Mutating an antibody Fv against UPF0102 protein KDF58_08160

A tryptophan ends the chain of UPF0102 protein KDF58_08160, from Alphaproteobacteria, and an antibody Fv sits against it and the nearby helices and loops. All structures and binding effects here are computed, not measured.

Target: MAKQSKKKAYKLGHYAEFFATLILRLKGYSIVARRYKTKVGEIDIIARKGALTIFCEVKARDDYSKAAYSLSQKQINRINRAAEYYMAHLKSGPDHNNFENNLYRCDMILIIPWRWPVHIKNAW

Starting Fv: VH: EVQLVESGGGLVQPKGSLKLSCATSGFTFSEYNMHWVRQAPGKDLEWVARIMTESVGYATYYAASVKDRITISRDDSQSMLYLEMNSLRSEDTAMYYCVRTLLPGFSSGLAFWGQGTTLTVSS VL: EIQMTQTTSSLSASLGDRVTISCRASQDIYNFLNWYQQQPDGAVKLLIYYASYLRSGVPSRFSGSGSGTDYSLTITNLEQEDIATYFCQQNYNFPLTFGGGTKLEIK

The two are predicted to dock like this:
Amino acid sequence: MAKQSKKKAYKLGHYAEFFATLILRLKGYSIVARRYKTKVGEIDIIARKGALTIFCEVKARDDYSKAAYSLSQKQINRINRAAEYYMAHLKSGPDHNNFENNLYRCDMILIIPWRWPVHIKNAW
Amino acid sequence: EVQLVESGGGLVQPKGSLKLSCATSGFTFSEYNMHWVRQAPGKDLEWVARIMTESVGYATYYAASVKDRITISRDDSQSMLYLEMNSLRSEDTAMYYCVRTLLPGFSSGLAFWGQGTTLTVSS
Amino acid sequence: EIQMTQTTSSLSASLGDRVTISCRASQDIYNFLNWYQQQPDGAVKLLIYYASYLRSGVPSRFSGSGSGTDYSLTITNLEQEDIATYFCQQNYNFPLTFGGGTKLEIK
């Protein structure tokens, strides 16, 4: 379980970002950033479709369960800080200094072997 | 127009229980994390609890001062937020506010507040 | 948990004045700082988020500034409606925490 599962999870994690970006592109999103790192946190994928910007966490798991896609409060804090940092430092658009006028959502993409990826909208 | 209306406050005895309610309208309730914030007479605002959406199993987080005595819950079909309080103490005497965040999916920017409902624990 | 301190509990000022309300965090909060106005009847409004972003519908005479541990709310051209208590609040970490408030009175 320990060593074998860790290597399997690493392989799933390596492919998971690829499949997540693929699924998002198939749904009409453009990828704004991958592995967006800031001094206050990080986001796996930032993507945009029309006026909507999504902040995505990617999880590679062996099965679909609530435990497989649960986030700790510490993880949520880091993602949300990075998202708010992104919004505050956005240089595109004519009214970039007004968070309220832009549409944002926090999503999760769950990658499970031999199953179609699960896109959980509004995941936190 | 976003509306949040708290109810269920009143006078209770120490060690008693009470369930506060918040009726919401004007937004898609099921998409937002929801909060309770309280203020004792003449004191600071104190964050109490947060509940997340169905997509993460309605995950909850509580202030240390109320942990194990208070349960936050929601009914998305009725657009209702609840706060169940047990083993009440005099320090729980406060105005209780139902609060929605500025953006969906975030637990920050407490943008919409109800008028509050008062809980008084007799001494 | 993060402690938020507003050392000034009350201020008196005249209509038309400029006032500054200070807030200090017990640690760096990287601009994850909000300002709220509480009216005498208890109604609460979000004024400023992320240290300096003005919420839609809030008059431009309100502004926020600061970084690190030190933050300020500035109100210019004070009006009668500005009689209220002002709270800072951090959203860097849970639990969310508020400052003690600064009550503004107009002479």

Antibody residues are marked HC (heavy chain) or LC (light chain) and numbered sequentially along each chain; unmarked residues are the target's. Each mutant is built on the working design, the best so far, and compared with it.

We begin in CDR-L2 with LC Y53->N and LC R55->K. The tyrosine hydrogen-bonds to the A88 backbone and rests on A88, N97 and F99; the arginine forms a salt bridge with E100. The modeled pair appears to impair binding severely. Asparagine touches only H96 and lysine hardly reaches E100, so either shortened side chain could be responsible.

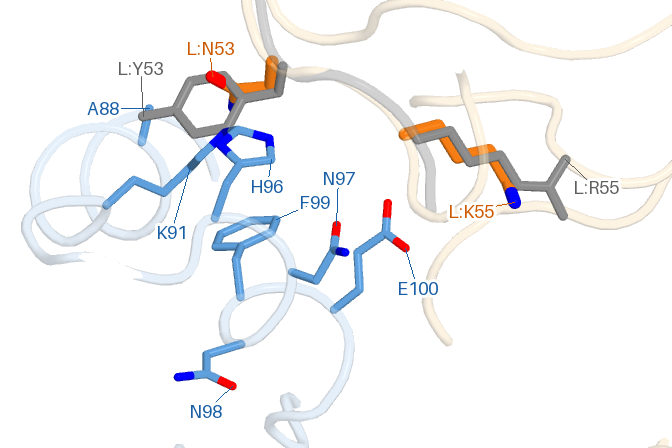
LC Y53->N and LC R55->K near A88, F99 and E100, with old side chains gray, new ones orange and target residues blue. The close-ups each come from a single predicted structure, whose polar contacts are dashed; the description keeps to bonds found in a majority of the models.

HC L103->R replaces a CDR-H3 leucine lying against M87 and Y104. It appears detrimental to predicted binding. Arginine keeps both contacts and adds a hydrogen bond to the F99 backbone, but a charge may be costly among these largely nonpolar neighbors.

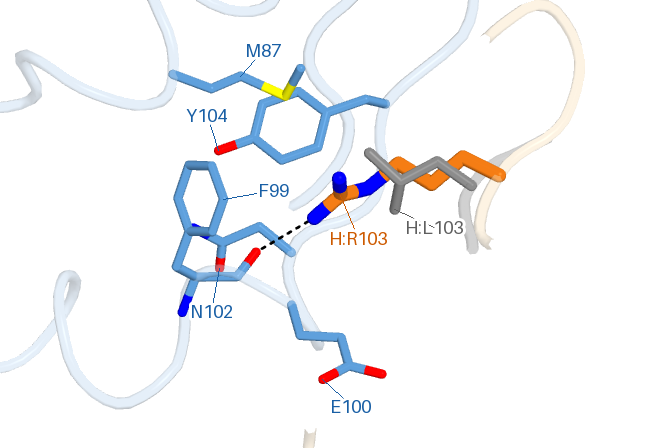
HC L103->R with M87, F99 and Y104.

HC V56->I enlarges a CDR-H2 side chain that touches A123. With this mutation, binding is predicted to be better. Isoleucine meets L71 instead, and its extra carbon probably helps it reach that hydrophobic surface. This becomes the working design.

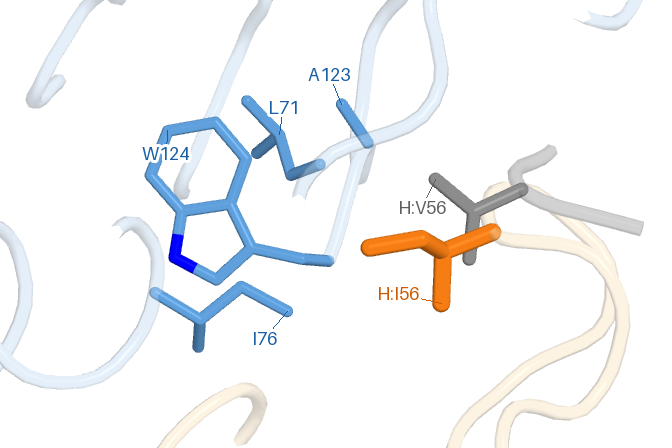
HC V56->I with L71, I76, A123 and W124.

Next come HC E31->R, in CDR-H1, and HC S55->P. The glutamate has no steady partner, while the serine bonds to the N122 backbone and touches A123. This variant is predicted to bind better. Arginine lies against N122 and hydrogen-bonds to it; proline gives up the serine's bond but stays on A123 and may stiffen the loop. Their contributions cannot be separated, and both are carried forward.

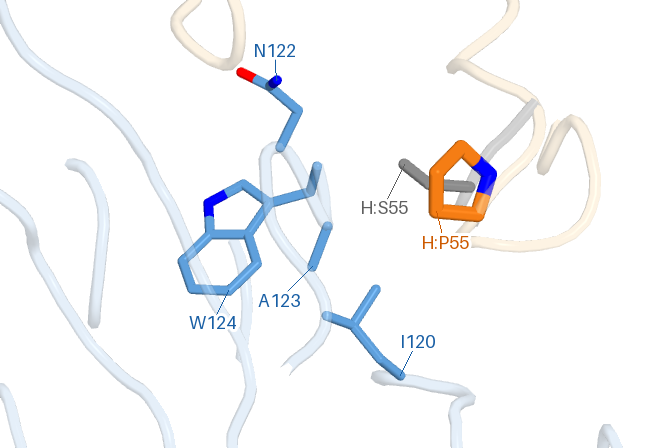
HC S55->P with I120, N122, A123 and W124.

HC T53->P is paired with the framework mutation LC Y49->N. The threonine only grazes N122 and W124; the tyrosine rests on F99 and bonds to N98 and the F99 backbone. Modeled binding moves upward. Proline settles against W124, asparagine still touches F99, and backbone bonds appear from HC R31 to N122 and LC L54 to N97. Closer fit around both target loops may outweigh the tyrosine's lost bonds. Both mutations join the working design.

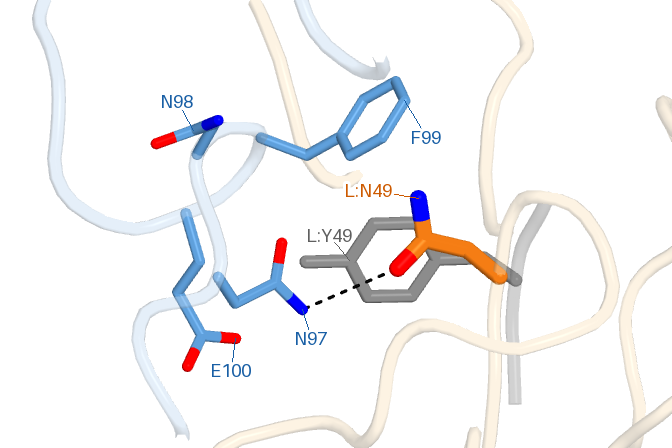
LC Y49->N with N97, N98, F99 and E100.

LC Y50->L and LC Y53->D replace two tyrosines that each lie against A88 and F99. Much of the predicted affinity is lost. The mutant cannot be placed reliably on the target, so its contacts are unknown; removing both rings plausibly leaves this patch poorly covered.

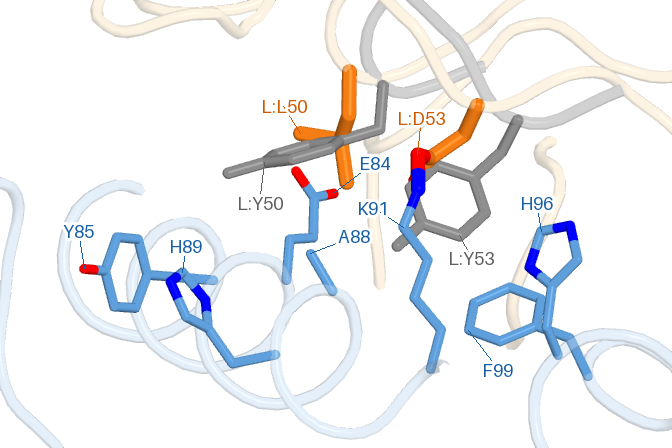
LC Y50->L and LC Y53->D with Y85, A88, H89 and F99.

LC Y50->F removes the hydroxyl from the ring on A88 and F99, while LC F94->N removes a CDR-L3 ring touching Q73. In the model, this appears to weaken binding sharply. The new phenylalanine meets Y85, A88 and H89 but not F99, asparagine only brushes N77, and HC R31 lets go of N122. Lost packing at either site could contribute.

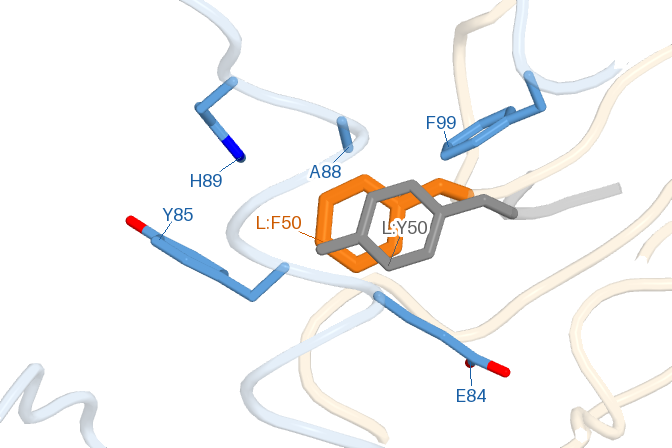
LC Y50->F with Y85, A88, H89 and F99.

HC R31->T and HC L103->V shorten the residue bonded to N122 and the one now touching M87, F99 and Y104. The pair appears inconsequential for predicted binding. Threonine retains packing and a backbone bond with N122, and valine keeps F99 and Y104, which may be enough. The working design stays as it is.

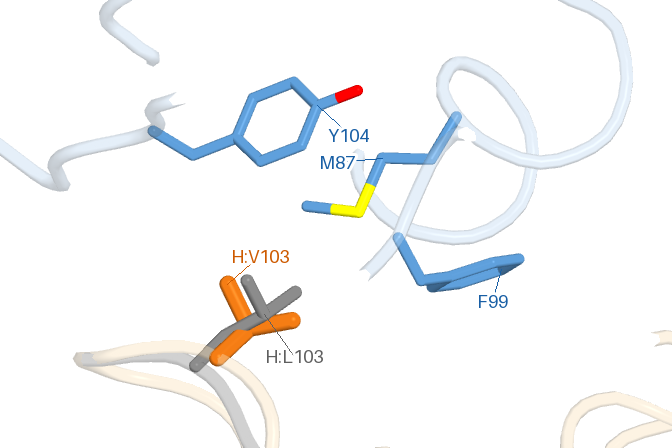
HC L103->V with M87, F99 and Y104.

HC F106->Y adds a hydroxyl to the CDR-H3 ring nestled among F55, N80, A83, E84, M87 and C106. Predicted binding is poorer. Tyrosine keeps only N80, M87 and C106, and the backbone bond from HC G105 to N80 disappears. The pocket probably lacks room or a partner for the hydroxyl.

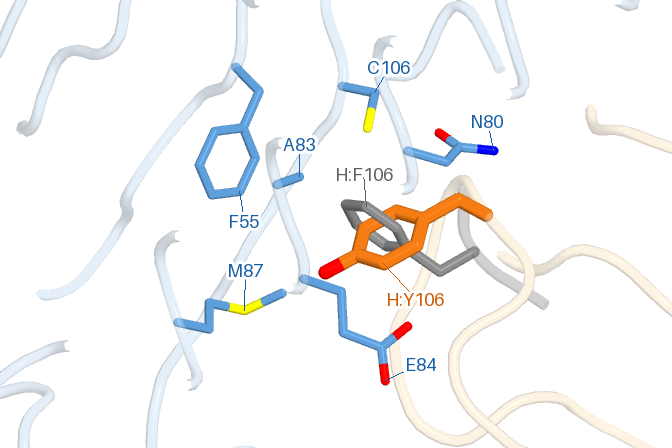
HC F106->Y with F55, N80, A83, E84, M87 and C106.

HC R50->N shortens a side chain hydrogen-bonded to Q73, and HC P55->Q replaces the proline on I120 and A123. This mutant is expected to bind far worse. Asparagine finds no steady partner, glutamine touches A123 and W124, and HC M52 leaves I76 and W124. The pair seems to unsettle CDR-H2.

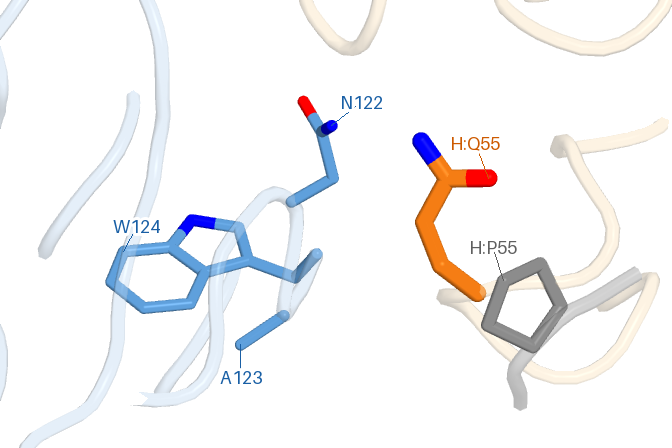
HC P55->Q with N122, A123 and W124, the old binder overlaid on the new pose.

LC Y53->I replaces the tyrosine spanning A88, N97 and F99, and LC N93->Y replaces an asparagine bonded to N77 and R81. Computed binding moves steeply downward. Isoleucine keeps N97 and F99 but cannot bond to A88, while the new tyrosine merely leans on R81. Packing apparently does not make up for the missing hydrogen bonds, though neither site can be singled out.

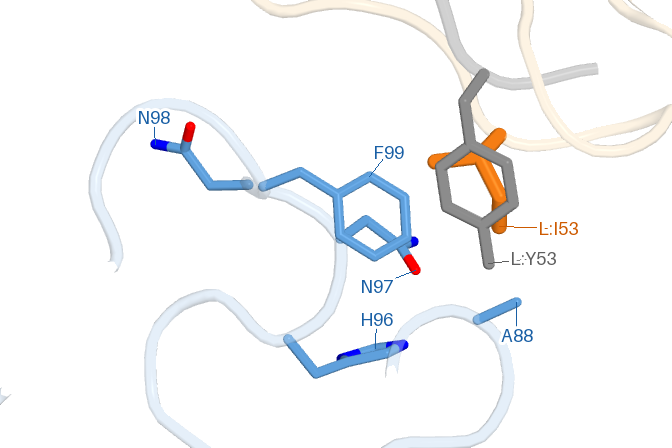
LC Y53->I with A88, N97 and F99.

LC Y50->F, at the ring on A88 and F99, now accompanies LC Y92->E, where the tyrosine covers V40 and R81 and bonds to R81 through its backbone. A large share of predicted affinity is lost. Phenylalanine adds E84 and M87, and glutamate forms a salt bridge with R81 but abandons V40. The pose shifts, parting HC R50 from Q73 and HC M52 from I76, so local gains seem to come at the expense of overall fit.

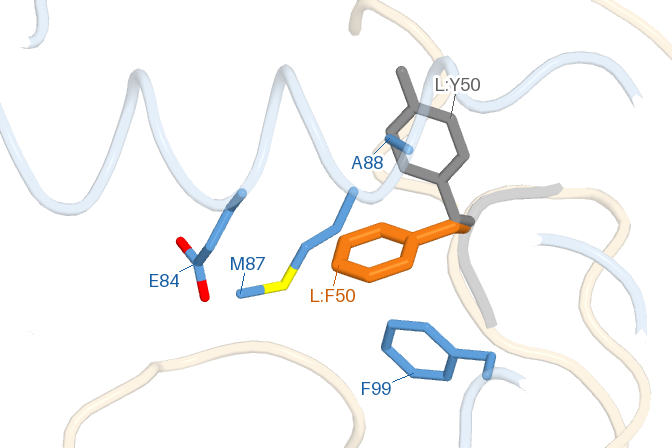
LC Y50->F with E84, M87, A88 and F99, the old binder overlaid on the new pose.

HC I56->N makes a residue now resting on A123 polar, and HC P104->M replaces a CDR-H3 proline that skims Y104 and N122. The modeled pair appears to impair binding greatly. Asparagine touches W124, methionine gains nothing, HC M52 loses W124, and HC R31 loses its bonds to N122. Asparagine may suit this nonpolar patch poorly, or the proline may have shaped its loop.

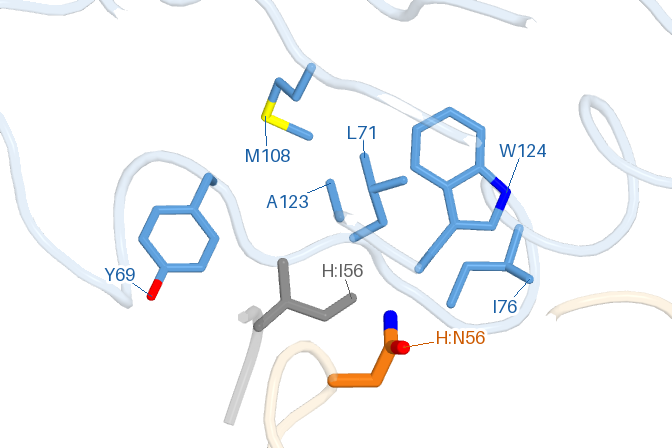
HC I56->N with L71, I76, A123 and W124.

HC P53->I changes the residue against W124, and LC Y30->P removes a CDR-L1 ring lying on K39 and V40. Together they appear neutral for predicted binding. Isoleucine touches N122 and W124, while proline keeps only V40. Both positions may be tolerant, or their effects may cancel. Neither mutation is kept.

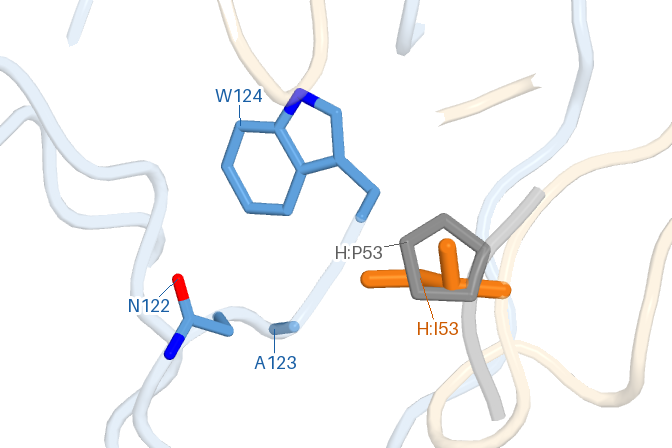
HC P53->I with N122, A123 and W124.

The best design carries HC E31->R, HC T53->P, HC S55->P, HC V56->I and LC Y49->N. Its interface is modeled with confidence, and it is predicted to bind far better than the start.

Final Fv: VH: EVQLVESGGGLVQPKGSLKLSCATSGFTFSRYNMHWVRQAPGKDLEWVARIMPEPIGYATYYAASVKDRITISRDDSQSMLYLEMNSLRSEDTAMYYCVRTLLPGFSSGLAFWGQGTTLTVSS VL: EIQMTQTTSSLSASLGDRVTISCRASQDIYNFLNWYQQQPDGAVKLLINYASYLRSGVPSRFSGSGSGTDYSLTITNLEQEDIATYFCQQNYNFPLTFGGGTKLEIK

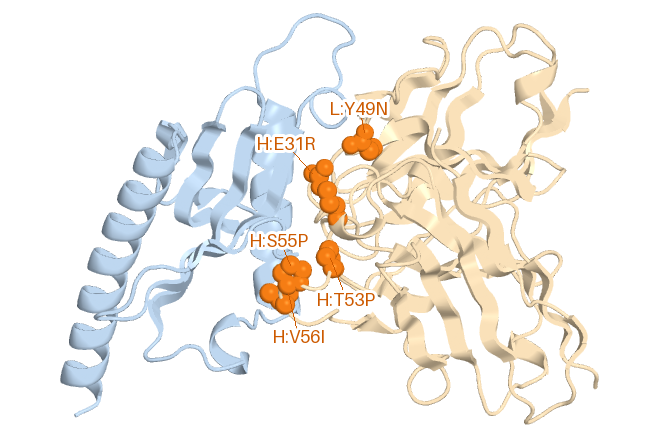
The final complex, with the target pale blue, the binder pale orange and the mutated side chains as orange spheres.

The predictions favor phenylalanine over tyrosine at HC 106, in the pocket lined by F55, A83 and M87, and a nonpolar residue rather than arginine at HC 103. Around L71, I76 and the tail ending in W124, they favor nonpolar CDR-H2 side chains: isoleucine at HC 56, proline at HC 55, and proline or isoleucine at HC 53. HC 31 can meet N122 with arginine or, apparently, threonine.

They also favor keeping LC Y50 and LC Y53 over A88 and F99, LC Y92 on V40 and R81, and LC F94 on Q73, along with the polar links from HC R50 to Q73, LC R55 to E100 and LC N93 to N77 and R81. These were changed only in pairs, so their individual weights are uncertain. Avoid trading that ring packing or those bonds for an isolated new contact, since even an added salt bridge can accompany a poorer predicted fit.